# A minibinder against a bacterial pyridoxamine 5'-phosphate oxidase domain

The target is a bacterial pyridoxamine 5'-phosphate oxidase N-terminal domain-containing protein.

Target sequence: MPKDILEFIQQNPICTFATTETDQPHVRAFLSNIINNKIYFTSSTYKNVGKQILQNPKVELCYLNSDFSKMLRITTTIIVVDDKKIKQDFIDEREYLKDFLADDPSFLLLTLSHSKARFWSLGNNMKESEIKEVLF

Starting binder: EDRIDAPDFNDAVLAIQAEHPGDFGDEFLHFSLIGNTYVLVFENPRGDTTTFTYDLRTGELRRRRRRRRR

Computed backbone of the complex, before any changes:
């Protein structure tokens, strides 16, 4: 993940997280967990967001800084992490997950793949075709 | 004209991450200002919520966890 993207997410870790149910968009807010330059989220098969990601893993994230002068938009494909050790290590480090097991089929550890990111600021208004996308 | 050294929303989130790393859910449910206190609510994958209050005058964080019933 490029350094400027990583730094923006570290400073503004809550994003809006857009999913699709057939042709209906849905949005909610998530806190980003950054580990070894990768972004992780947790969910479950009991949540609508979890069900929507399993049906269609194409999502978009939007991060805003506090004065809304800059935003980061990331179009990505979500991967469900299957590695049991990675899942268990993630759970063991987080008290809010203490009642889960890595083998729980309802537990979803999520990360990004094939990401395209772009920054927007007021100076770029009406210049969307000129905004460069960064792949990671 | 002579304000705005108060912590903002992301300052509060970063303070929570620094003091309580890995101690709140990924889903962000709520933010409000009540008097001089920010209230932030997060939810884990099971529906358990964690509420933080951040006192803007002192920087004091308090945590309260509520398990989902049934």
């Amino acid at each position: 993940m490029p350094k400027d993207i990583l730094e923006f997410i570290q400073q503004n870790p809550i994003c809006t997280f857009a999913t699709t149910e057939t042709d209906q968009p849905h949005v909610r807010a998530f806190l980003s967990n950054i580990i070894n330059n990768k972004i992780y989220f947790t969910s479950s098969t009991y949540k609508n967001v979890g069900k929507q990601i399993l049906q269609n893993p194409k999502v978009e994230l939007c991060y805003l800084n506090s004065d809304f002068s800059k935003m980061l938009r990331i179009t990505t494909t979500i991967i469900v992490v299957d590695d049991k050790k990675i899942k268990q290590d993630f759970i063991d480090e987080r008290e809010y997950l203490k009642d889960f097991l890595a083998d729980d089929p309802s537990f979803l550890l999520l990360t990004l793949s094939h990401s395209k990111a772009r920054f927007w600021s007021l100076g770029n208004n009406m210049k969307e075709s000129e905004i460069k996308e960064v792949l990671f | 004209e002579d304000r705005i050294d108060a912590p903002d929303f992301n300052d509060a989130v970063l303070a929570i991450q620094a003091e309580h790393p890995g101690d709140f859910g990924d889903e962000f449910l709520h933010f409000s200002l009540i008097g001089n206190t920010y209230v932030l609510v997060f939810e884990n994958p099971r529906g358990d919520t964690t509420t933080f209050t951040y006192d803007l005058r002192t920087g004091e964080l308090r945590r309260r966890r509520r398990r989902r019933r049934r």

All structures and binding outcomes here are computed predictions, with no experiment behind them.

## The helix and the loop at positions 22 to 26

Relative to the starting binder, D to N at position 8 with N to Y at position 10 seems to disfavor the modelled complex. The tyrosine spreads over target N12, P13 and I14 but gives up the asparagine's hydrogen bonds to target N12 and S66. Broader coverage may be a poor trade for those bonds, and the start remains the running best.

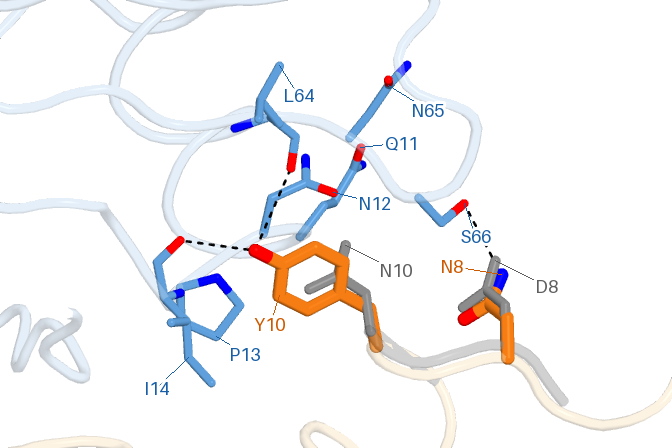
N to Y at position 10 and D to N at position 8 near target N12, I14 and S66, with old side chains gray, new ones orange and target residues blue. Throughout, dashed lines are the polar contacts of just the one model drawn; the text follows the consensus of the predictions, so the two can differ.

Should the binder carry P to T at position 7 and G to H at position 22, its predicted affinity will fall. The histidine bonds to target R94, and the threonine settles against target S66 while binder D8 loses its hold there. Either mutation could be responsible.

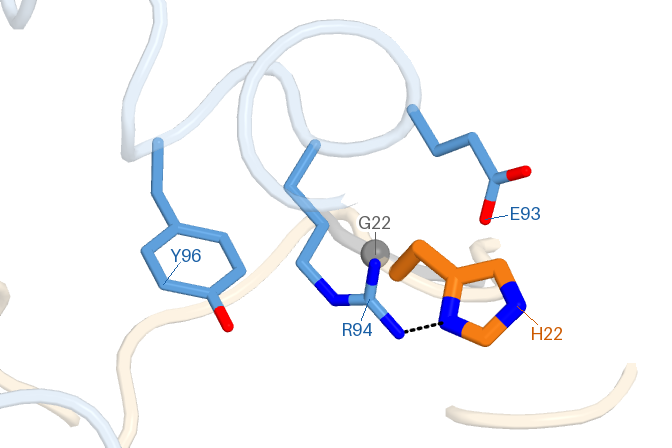
G to H at position 22, near target E93, R94 and Y96.

If the binder undergoes G to W at position 25 and R to W at position 65, its complex is expected to form less readily. Binder W25 lies against target Y96, but its neighbors F24 and D26 lose their packing on target L31 and Y96, respectively, suggesting a crowded loop.

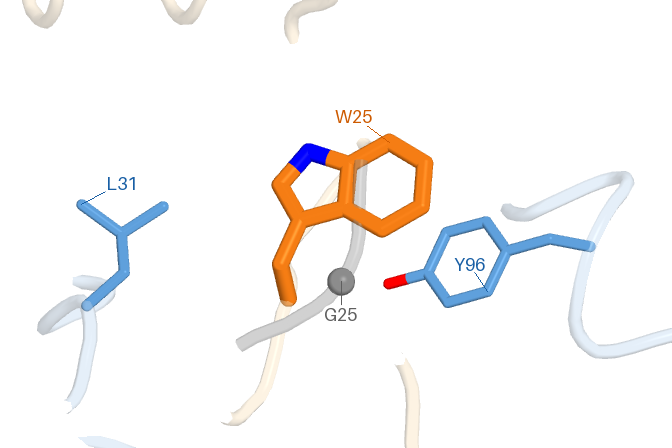
G to W at position 25, beside target L31 and Y96.

Relative to the running best, D to P at position 26 with R to P at position 63 is predicted to disfavor complex formation. The aspartate's hydrogen bonds to target N33, T42 and Y96 disappear, as does the arginine's salt bridge to target E95. Proline may also distort the strand at position 63.

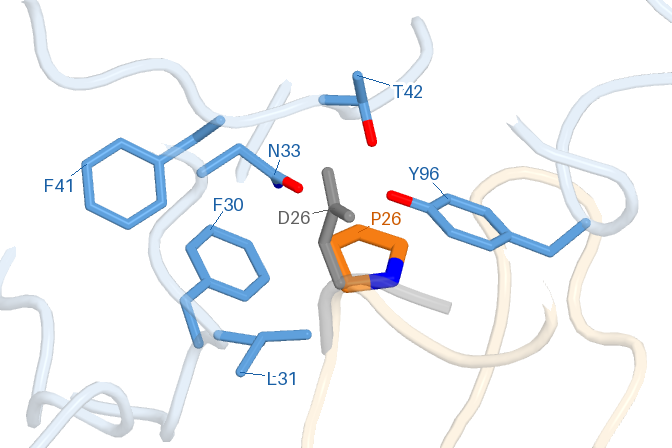
D to P at position 26, among target L31, N33, T42 and Y96.

Should the binder carry F to I at position 24 and D to G at position 26, its predicted affinity will rise. Both positions keep their hold on target L31, and binder G22 gains a backbone bond to target Y96. The aspartate's side-chain bonds are dispensable here, perhaps because a slimmer loop seats better. Both mutations carry forward.

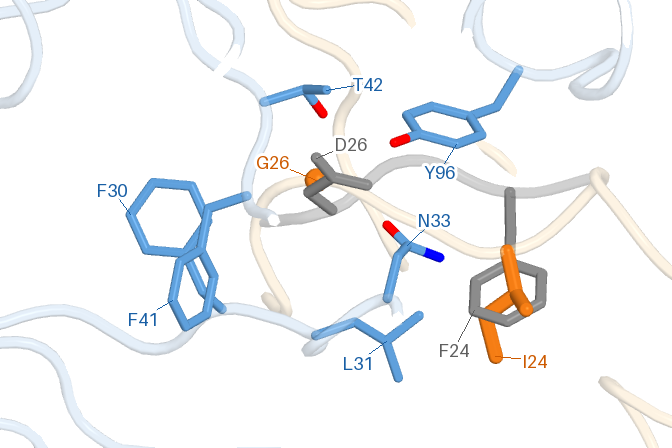
D to G at position 26 and F to I at position 24, near target L31, T42 and Y96.

If the binder next undergoes G to R at position 22 and L to T at position 33, the modelled complex will form more readily. The arginine reaches an acidic stretch of the target, pairing with E95 and bonding to the backbone of D92 and E93. Binder T33 makes no lasting contact, so arginine is the likelier cause, though this step cannot separate them. Both join the running best.

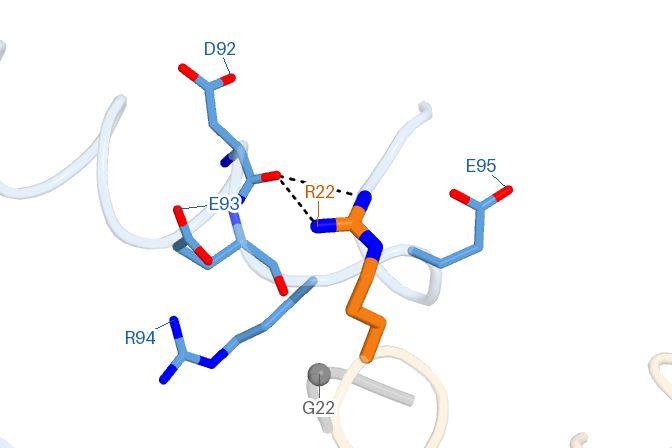
G to R at position 22, alongside target D92 to E95.

## Loop contacts around target S66, Y96 and F100

Relative to the running best, D to N at position 8 with R to K at position 67 seems to leave predicted complex formation about the same. Asparagine still bonds to target S66 and lysine still pairs with target D99, so the chemistry is largely conserved. Neither is kept.

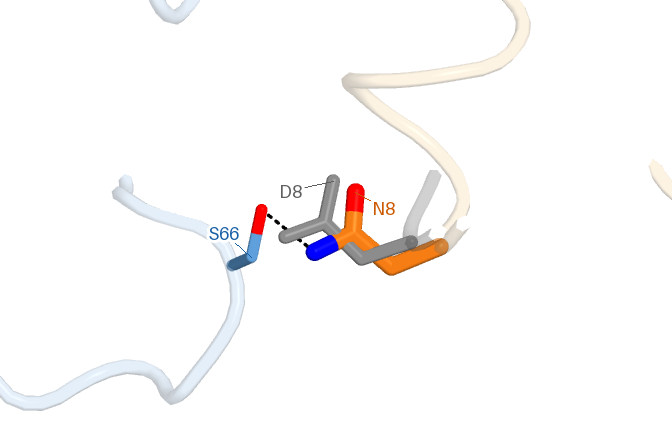
D to N at position 8, beside target S66.

Should the binder carry D to N at position 8 and G to P at position 25, its computed affinity will fall. Proline meets target Y96, while binder R22 lets go of the backbone of target D92 and E93. The previous step tolerated binder N8, so I suspect proline reshapes the loop.

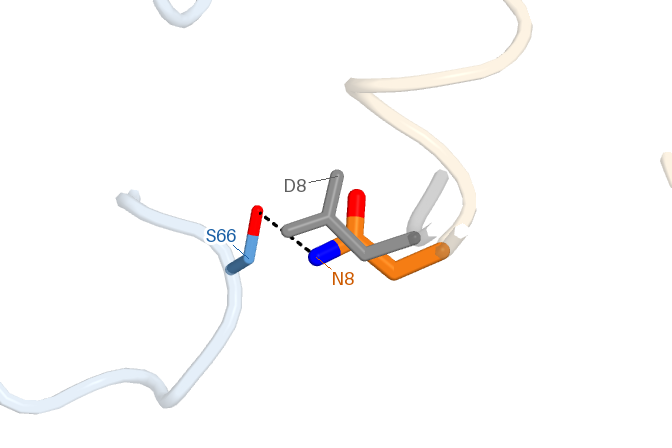
D to N at position 8, with target S66.

With I to L at position 24 and P to N at position 45, the complex is expected to form less readily. Leucine still rests on target L31. Asparagine bonds to target T42 and S43 but abandons target S44 and L97, so proline's compact ring probably fits this site better.

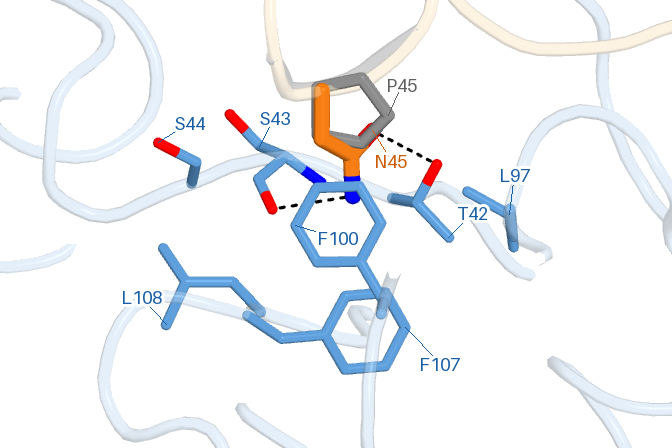
P to N at position 45, among target T42, S43, S44, L97 and F100.

Against the running best, G to I at position 25 with R to D at position 46 is predicted to strongly disfavor complex formation. The charge reversal removes a salt bridge to target D104 and puts an acid beside target D99. Meanwhile isoleucine presses against target Y96 and L97. Repulsion and crowding may both contribute.

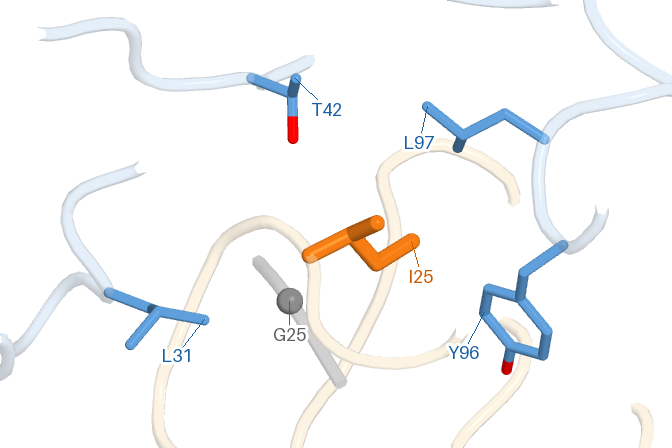
G to I at position 25, near target L31, Y96 and L97.

## Around target I14 and the acidic stretches

Should the binder carry F to L at position 28 and N to D at position 44, its predicted affinity will drop. Leucine keeps the backbone pairing with target A29 but loses the ring's packing on target I14 and A29. Binder D44 only grazes target Y96, where asparagine made a hydrogen bond.

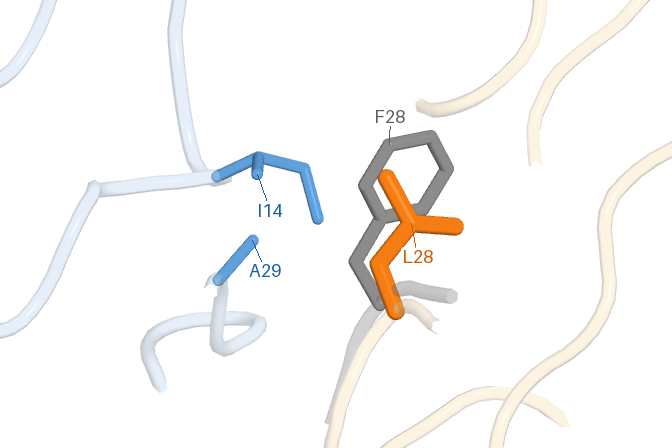
F to L at position 28, beside target I14 and A29.

If the binder undergoes N to H at position 10 and E to D at position 27, the modelled complex will form less readily. Histidine reaches target L64 and N65 but, like tyrosine earlier, loses the hydrogen bond to target N12. The shorter acid still pairs with target K47 but leaves target R28.

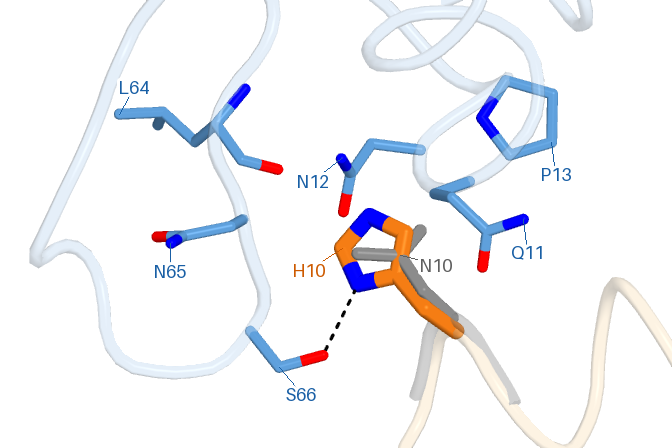
N to H at position 10, near target N12, L64, N65 and S66.

Relative to the running best, D to G at position 8 with R to D at position 22 seems to disfavor the computed complex. Glycine releases target S66. Binder D22 keeps only the backbone bond to target E95, and its negative charge presumably sits poorly among the target's acids.

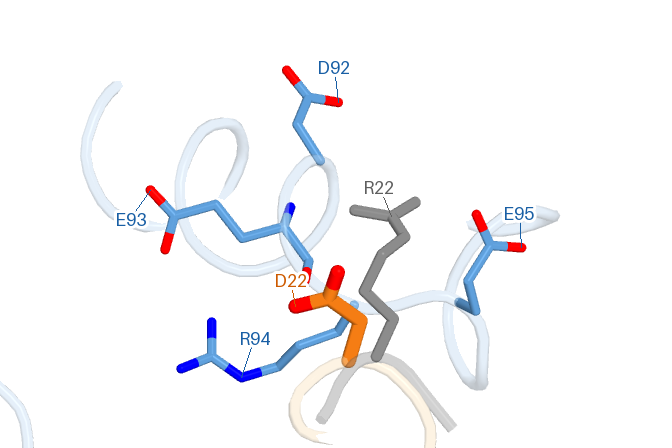
R to D at position 22, alongside target D92 to E95.

Should the binder carry F to L at position 9 and T to V at position 33, its affinity is expected to fall. Neither residue at position 33 holds the target, so the likelier cause is that leucine cannot reach target I14 as the ring does.

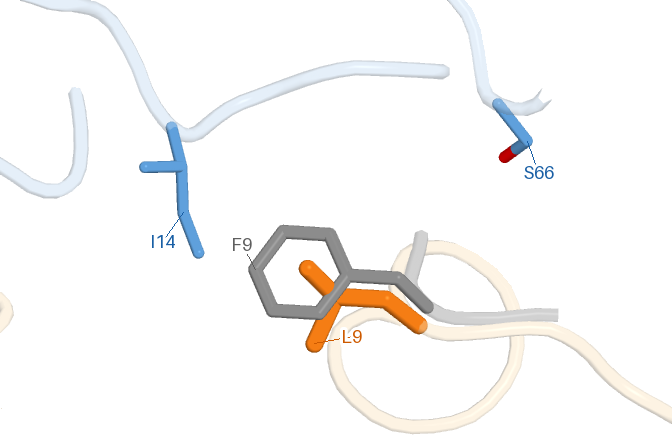
F to L at position 9, near target I14 and S66.

With F to Y at position 42 and R to M at position 46, the complex is predicted to form less readily. Tyrosine keeps target I14 and adds target L31. Methionine stays on target F100 but loses target Y46, D99 and D104, which suggests that a hydrophobic chain cannot replace arginine's charged tip.

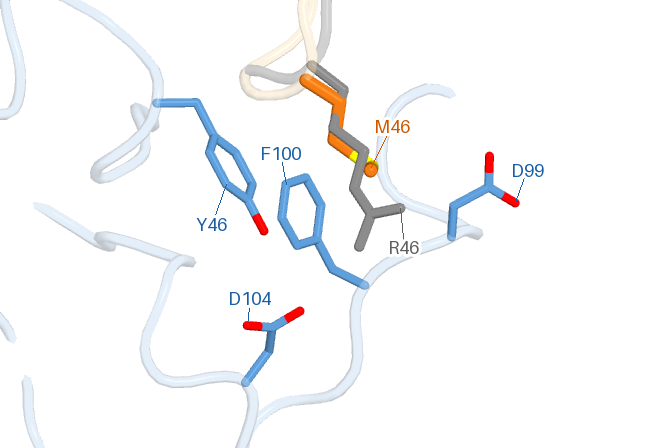
R to M at position 46, among target Y46, D99, F100 and D104.

Compared with the running best, D to L at position 23 with F to L at position 28 seems to disfavor the modelled complex. Binder L28 again misses target I14. Binder L23 leans on target E95, which loses its salt bridge to binder R22, so both mutations may carry a cost.

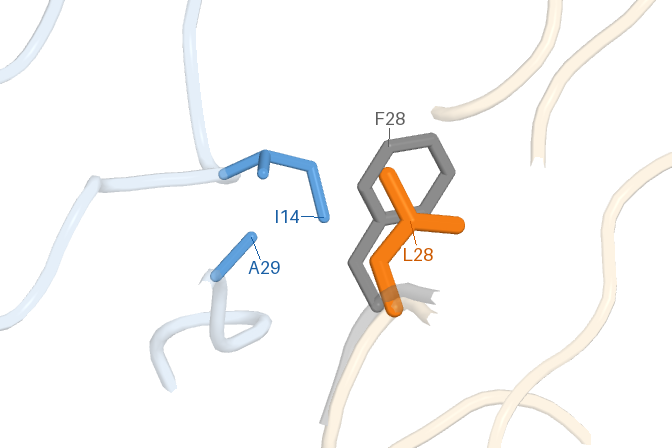
F to L at position 28, with target I14 and A29.

## Contacts with target L31, E95 and Q11

Should the binder carry I to F at position 24 and E to W at position 43, its predicted affinity will fall sharply. The binder can no longer be placed reliably, so there are no new contacts to interpret. The starting design accommodates F24, which points suspicion at the tryptophan, replacing a glutamate that paired with target K47.

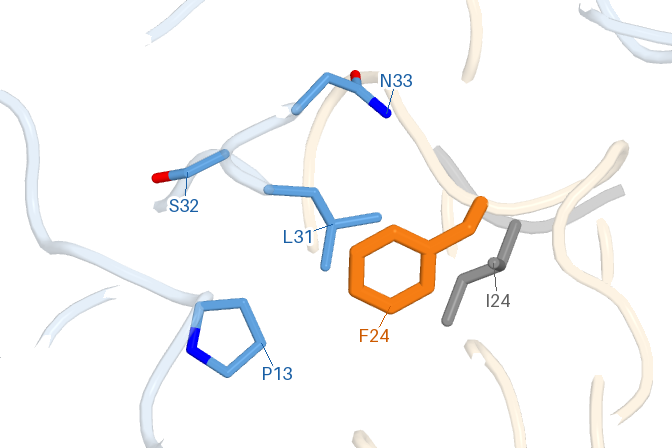
I to F at position 24, with target P13, L31, S32 and N33.

If the binder undergoes D to E at position 23 and G to P at position 25, its complex is expected to form less readily. Glutamate bonds to the backbone of target E95 but brings like charges together. As before with P25, binder R22 loses the backbone of target D92 and E93.

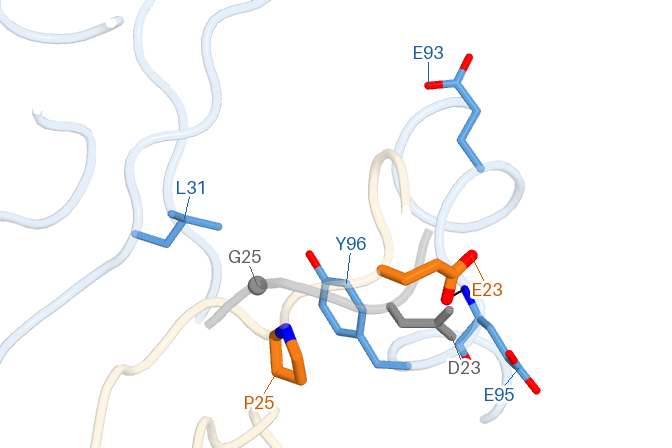
D to E at position 23 and G to P at position 25, near target E95 and Y96.

Relative to the running best, L to H at position 14 with R to L at position 22 is predicted to disfavor complex formation. Histidine trades packing on target P13 for bonds to the backbone of target Q10 and Q11. Binder L22 still touches target E93 but cannot supply arginine's salt bridge or side-chain hydrogen bonds.

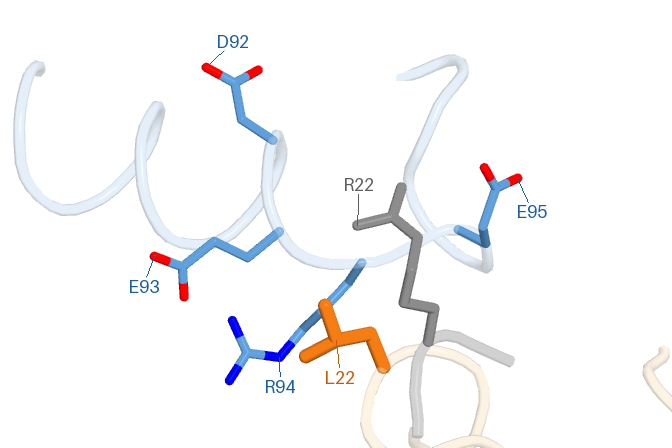
R to L at position 22, alongside target D92 to E95.

## The whole interface

The best design comes from the sixth step and carries G to R at position 22, F to I at position 24, D to G at position 26 and L to T at position 33. It is predicted to bind far better than the start, with a confidently modelled interface.

Final binder: EDRIDAPDFNDAVLAIQAEHPRDIGGEFLHFSTIGNTYVLVFENPRGDTTTFTYDLRTGELRRRRRRRRR

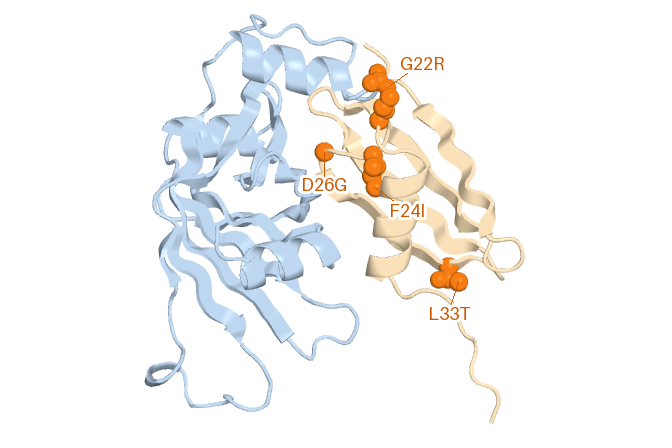
The final complex, with the target pale blue, the binder pale orange and side chains that differ from the start as orange spheres.

Because the mutations come in pairs, preferences at single positions are inferences. The predictions favor arginine at binder positions 22 and 46, facing the acidic surfaces around target E95 and D104, and glutamate at binder positions 27 and 43, facing target K47. They favor aromatic rings at binder positions 9, 28 and 42 around target I14, isoleucine at 24 on target L31, and proline at 45 against target L97 and F100. Asparagine suits binder positions 10 and 44, bonding to target N12 and Y96, and glycine suits 25 and 26.

The predictions argue against bulk or proline at binder position 25, acidic or hydrophobic replacements for the arginines at 22 and 46, and leucine in place of the rings at 9 and 28. Extra contacts are no guarantee of better predicted binding when they displace these interactions.